# Designing a minibinder against a fungal peroxiredoxin

The binder covered a patch of a thioredoxin-dependent peroxiredoxin from Dikarya where a proline-bearing loop runs into a helix, with lysines and an arginine around the edge. The starting design, a 94-residue minibinder, met this surface with its third and fourth helices and a neighbouring loop.

Target sequence: MEFQVGDCIPDLVLLNEDEQEVFLRKIIQDKGLIIFAYPKANTPGCTKQGCGFRDNYPKLMEANYEVLGVSYDSCRAQKNFKTKQNFPFHLLSDREGTLIQALGARKPDGKLFRSHWVFERGTGKCLKKCIGVKPLESVEDVISLVTK

Starting binder: NFVPPNASPKMRSVVRRLQGIDRRSLRQMADALELYLRGADQDDVELLLADVLAEAFTDGDLEHDFHMDLYASAFEERPDGARDVRRAVRDAAR

Co-folded model of the target and the binder:
Amino acid sequence: MEFQVGDCIPDLVLLNEDEQEVFLRKIIQDKGLIIFAYPKANTPGCTKQGCGFRDNYPKLMEANYEVLGVSYDSCRAQKNFKTKQNFPFHLLSDREGTLIQALGARKPDGKLFRSHWVFERGTGKCLKKCIGVKPLESVEDVISLVTK
Amino acid sequence: NFVPPNASPKMRSVVRRLQGIDRRSLRQMADALELYLRGADQDDVELLLADVLAEAFTDGDLEHDFHMDLYASAFEERPDGARDVRRAVRDAAR
Repeated sequence: MEFQVGDCIPDLVLLNEDEQEVFLRKIIQDKGLIIFAYPKANTPGCTKQGCGFRDNYPKLMEANYEVLGVSYDSCRAQKNFKTKQNFPFHLLSDREGTLIQALGARKPDGKLFRSHWVFERGTGKCLKKCIGVKPLESVEDVISLVTK
Repeated sequence: NFVPPNASPKMRSVVRRLQGIDRRSLRQMADALELYLRGADQDDVELLLADVLAEAFTDGDLEHDFHMDLYASAFEERPDGARDVRRAVRDAAR
């Protein structure tokens, strides 16, 4: 069954760039959660998307939202990307594509669609799902939703 | 070397830096841009370019800066950007 708006955030644990476990359902207990997916760390499109979320991060925090990036990249590659771009949020390493597939962003050939999802604080229900977005459109869509 | 009319600073930077890229890498870049021009997904083409540039550069910061200018020139600044960049790449590969 395809992941849809209204579905609950998957009960998954992934490693961030520091090899620390991130429990997705634990985050939503305290904050709304934005997840954005990008094809590959340190590429231009992914940099533009990530920097867009970075530049708007104060607004997102004011709205009580946390941000997580996700891609197939290793923890080390995610760390280098976060450090180079000075991202204030964590990046998840989804080497097996478990989260990417659960959220409906896996292409038939195994690559991923650039995507984002917004999850409601407390319930963990998906408020927005956008698959196959352009970098700046992704940022604008999320900002528009969470800063109403 | 081919430079499109009214080329941006980023496009001019791309053209200059193509001179330092080996011929095999330039051919691979042109092939990736041709796939884009034939309708391939932009993100998939960007992945191909990333693989080529990782082999072509020894300096990761220079690689990233070049890739950012290449991306802007090919995909953002002008509707015909990818065609013009591919032409510049092919000219450098001769």

Every structure here, and every rise or fall in affinity, was computed rather than measured. Each variant was compared with the parent sequence, meaning the best design up to that point.

## The acidic stretch and its helix 4 neighbours

The first variant combined D43Y and H64L, and predicted affinity decreased sharply. Binder D43 had lain against target P39 and formed a salt bridge with target R114, while binder H64 had rested on target K84. The variant could not be placed reliably on the target. Tyrosine cannot supply the charge of aspartate, but either mutation could have been responsible.

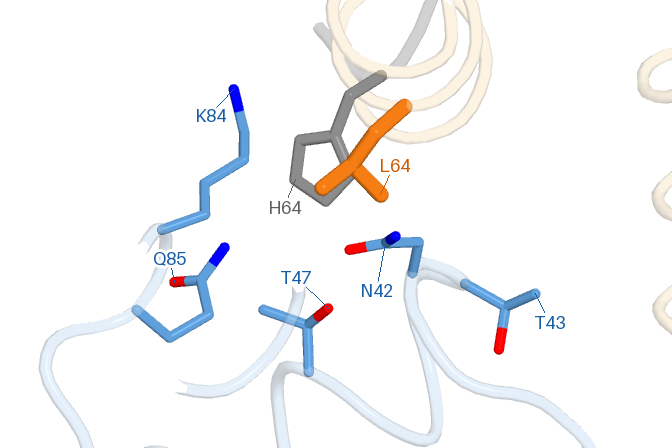
H64L near target N42, T43, T47, K84 and Q85, with the old side chain in gray, the new one in orange and target residues in blue. The close-ups each come from a single predicted structure, whose polar contacts are dashed; the discussion ignores those that don't recur across predictions.

A40D brought a large increase in predicted affinity and became part of the parent sequence. Neither alanine nor aspartate at this binder loop position touched the target consistently, so direct contacts did not explain the gain. Extra negative charge beside binder D41, D43 and D44 may have suited the basic surface opposite.

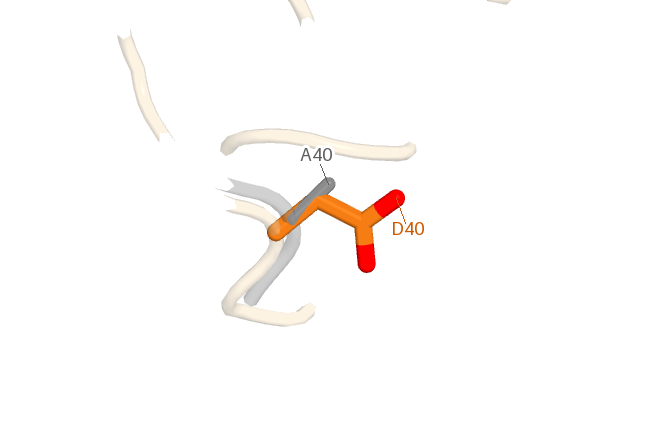
A40D on the binder, with no target residue near enough to be drawn.

With H64F alone, predicted affinity fell steeply. In the parent, the histidine had packed against target N42 and K84, whereas the variant had no dependable binding mode. Phenylalanine keeps a ring but gives up hydrogen bonding, which may have mattered in this sequence background.

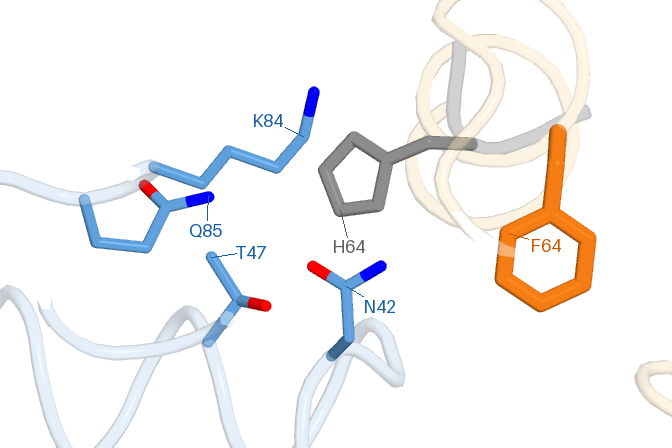
H64F laid onto the parent's pose, near target N42, T47, K84 and Q85.

Pairing D41A with A50S also decreased predicted affinity greatly. Binder D41 had formed a salt bridge with target K107, and binder A50 had only grazed target K40 and T43. The new complex was too uncertain to interpret. Removing the charge looked the likelier cause, though the serine was not tested separately.

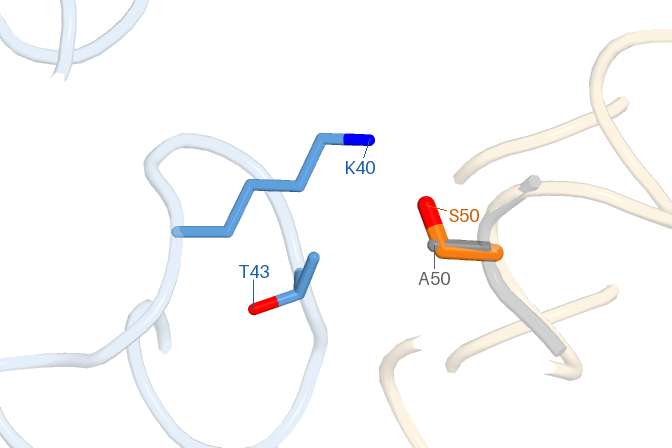
A50S beside target K40 and T43.

D44V with Y71M produced a large drop in predicted affinity. Binder D44 had paired with target K107 and packed on K111, despite lying near the like-charged target D109. The ring of binder Y71 had covered target P44, G45 and K48. No reliable pose emerged, and the loss of the charge, the ring or both could have been the reason.

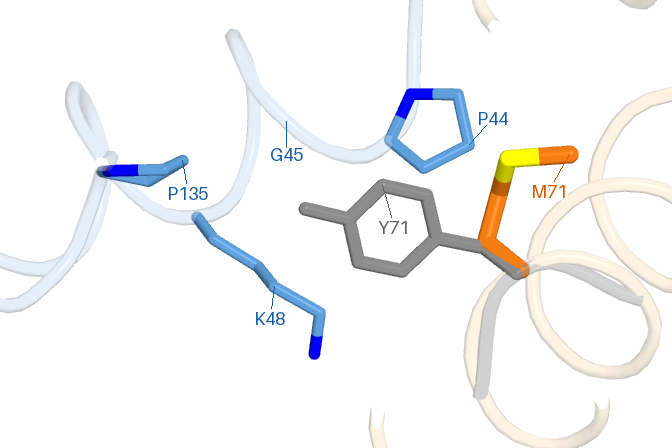
Y71M superimposed on the parent's pose, with target P44, G45, K48 and P135.

## Around target K84 and the P39 loop

Predicted affinity increased with L35R and D61Q, and both were carried forward. Binder position 35, in helix 2, made no lasting target contact before or after. At binder position 61, a salt bridge to target K84 gave way to a glancing touch, and binder H64 lost its packing on target N42. These contacts did not account for the gain, but they suggested that this salt bridge was dispensable.

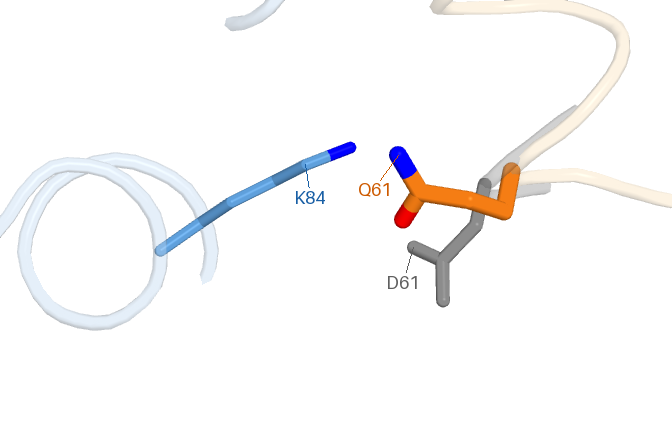
D61Q next to target K84.

The D43H and D44I variant showed a steep decrease in predicted affinity. The binder's aspartates had engaged target R114 and K107 respectively, and without them the model found no convincing placement. Neither replacement is negatively charged, so the result was consistent with this basic part of the target needing acidic partners.

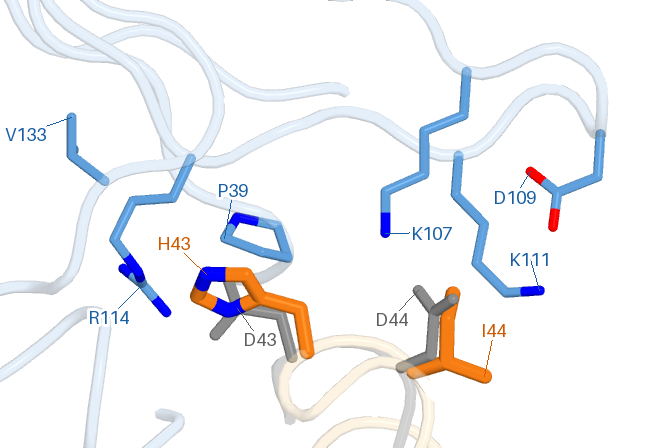
D43H and D44I laid onto the parent's pose, among target P39, K107, D109, K111 and R114.

L47Y together with M68S lowered predicted affinity substantially. Binder L47 had sat against target P39, K40 and K111, and the tyrosine kept P39 and K40 but lost K111. Binder M68 had packed on target P44 and T47, whereas the short, polar serine only brushed P44. Binder A50 gained packing on target K40, but binder D44 lost its hold on K111. Poorer nonpolar fit at either mutated site could have explained the decrease.

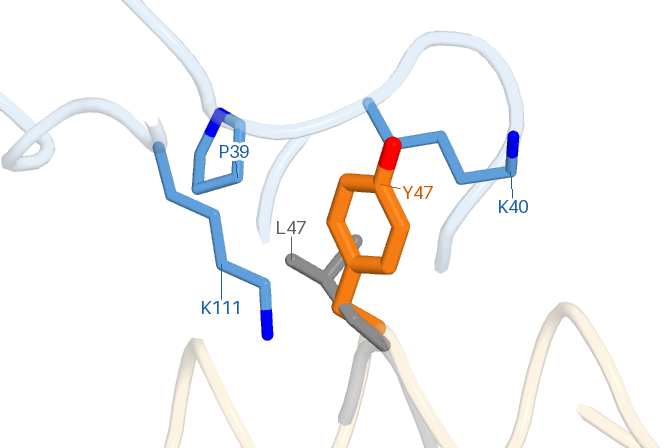
L47Y against target P39, K40 and K111.

## The face around target P44

Combining H64Y and Y71I decreased predicted affinity by a wide margin. Binder position 64 left target K84 and made only faint contact with target K40 and N42. The branched isoleucine kept none of the packing that binder Y71 had made on target P44, G45 and K48. Binder D44 and L47 also came away from target K111, suggesting a disturbance across the interface.

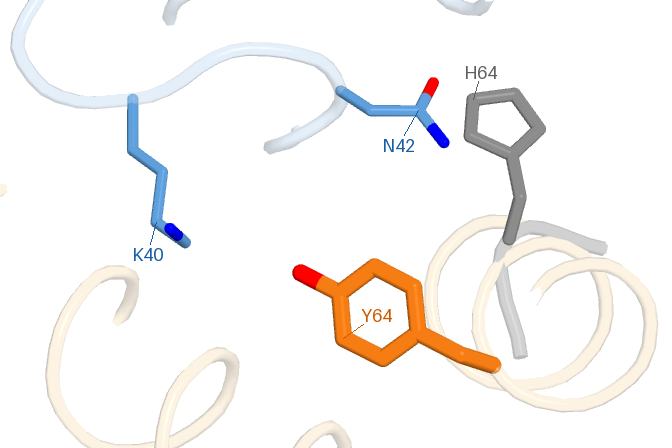
H64Y near target K40 and N42, with the parent binder laid onto the new pose.

Predicted affinity dropped heavily for D43W with Y71L, and the binding mode was unresolved. Tryptophan replaced the small binder acid that had fitted against target P39 and R114, while leucine replaced the flat ring over target P44 and G45. Both changes were chemically plausible causes, and this variant could not separate them.

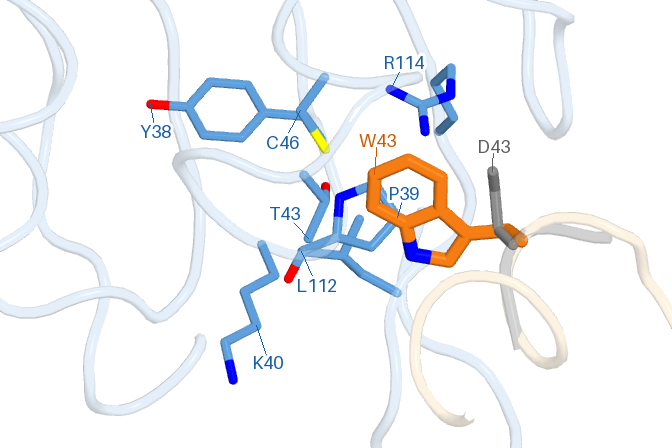
D43W overlaid on the parent's pose, near target Y38, P39, K40, T43 and R114.

Q61W and H67Y together gave a large decrease in predicted affinity. Like the glutamine, tryptophan at binder position 61 scarcely reached target K84. Binder Y67 kept the histidine's contact with target P44 and added T43, and binder E46 gained packing and a hydrogen bond with target T43. The added contacts offered no explanation for the decrease.

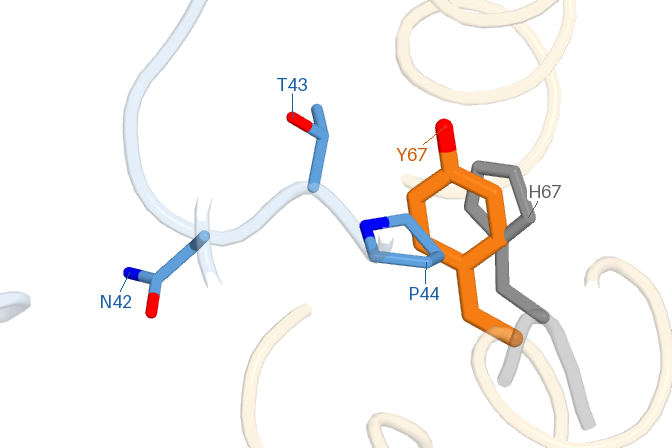
H67Y beside target N42, T43 and P44.

H64F combined with A72D increased predicted affinity, and this variant became the parent sequence. Binder F64 packed on target N42 as well as K84. Binder A72 had made no steady contact, but the aspartate formed a salt bridge with target K48, displacing binder E76 as that lysine's partner. H64F alone had been strongly unfavourable earlier, so its effect may have depended on A72D or on the intervening L35R and D61Q. Neither new mutation could be credited individually.

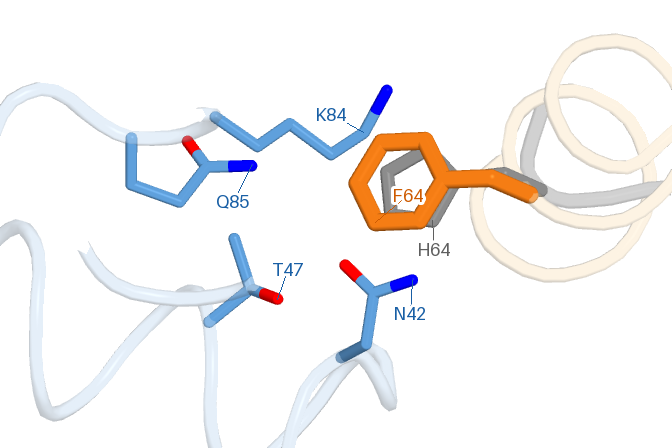
H64F with target N42, T47, K84 and Q85.

The single mutation E46L sharply decreased predicted affinity. Binder E46 had packed on target P44, hydrogen-bonded to the backbone of target G45 and formed a salt bridge with target R114. Leucine maintained none of this. The site appeared to need a carboxylate that could accept a backbone hydrogen bond while also pairing with the arginine.

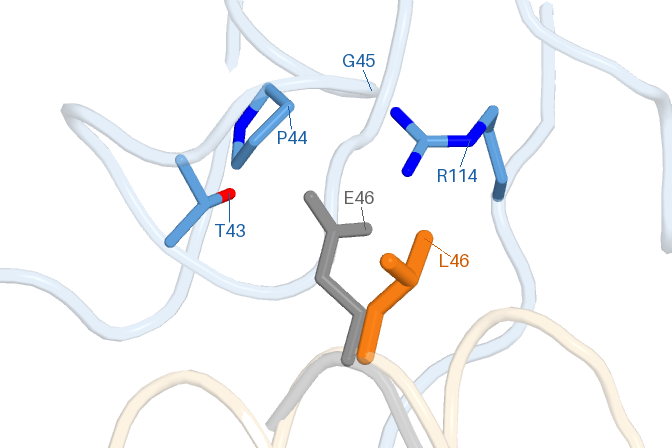
E46L near target T43, P44, G45 and R114.

For H67W, predicted affinity decreased greatly. The tryptophan still packed on target P44, and binder E46 gained a hydrogen bond to target T43, but binder F64 lost contact with target N42. As with the earlier tyrosine, a larger ring may have shifted its neighbours unfavourably, although the contacts left the size of the loss unexplained.

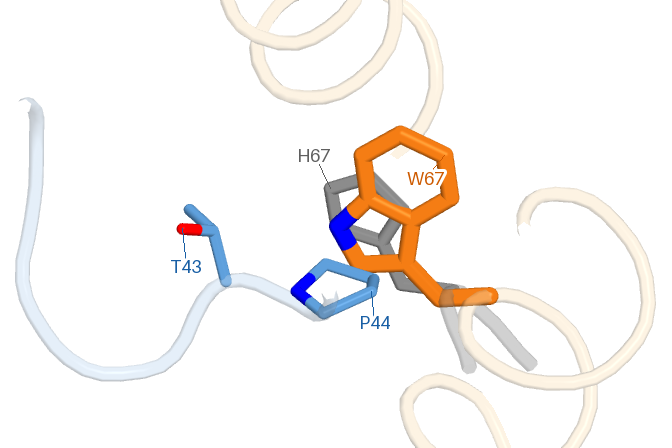
H67W next to target T43 and P44.

Y71E caused a large decrease in predicted affinity and left no trustworthy pose. Glutamate might in principle have paired with target K48, but it lacked the flat surface that binder Y71 had laid over target P44 and G45. This variant isolated position 71 and agreed with the paired methionine, isoleucine and leucine mutations in pointing to a need for the ring.

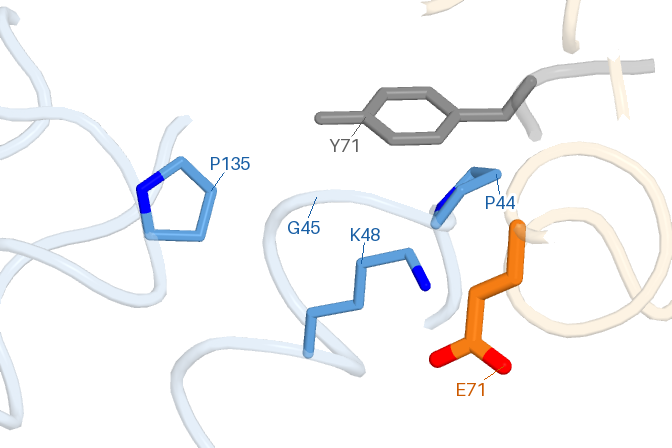
Y71E laid onto the parent's pose, with target P44, G45, K48 and P135.

## What the target surface favours

The best design carried L35R, A40D, D61Q, H64F and A72D. Its predicted affinity was far above that of the starting design, and its interface was modelled with confidence.

Final binder: NFVPPNASPKMRSVVRRLQGIDRRSLRQMADALERYLRGDDQDDVELLLADVLAEAFTDGQLEFDFHMDLYDSAFEERPDGARDVRRAVRDAAR

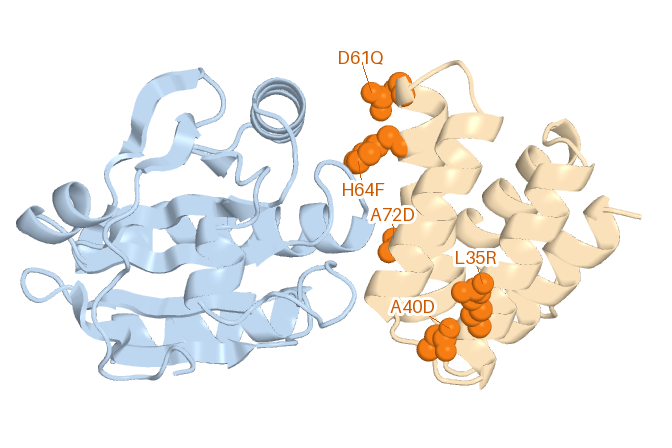
The final complex, with the target in pale blue, the binder in pale orange and side chains that differ from the start as orange spheres.

The predictions favoured an acidic binder surface facing the target's basic edge: binder D41 and D44 for target K107, and binder D43 and E46 for target R114, with E46 also reaching the target G45 backbone. Aspartate at binder position 40 helped without a steady contact. Beside these charges, the models favoured close packing, with binder L47 on target P39, K40 and K111, and binder H67, M68 and Y71 around target P44. Single mutations supported D40, E46, H67 and Y71 most directly, while evidence for the others came from pairs.

The periphery was more adaptable. In the best model, neutral binder Q61 hydrogen-bonded to target K84 and binder D72 paired with target K48, while phenylalanine at binder position 64 was accepted only in combination. The predictions argued against stripping charge from the acidic stretch, enlarging binder H67 or giving up the ring of binder Y71.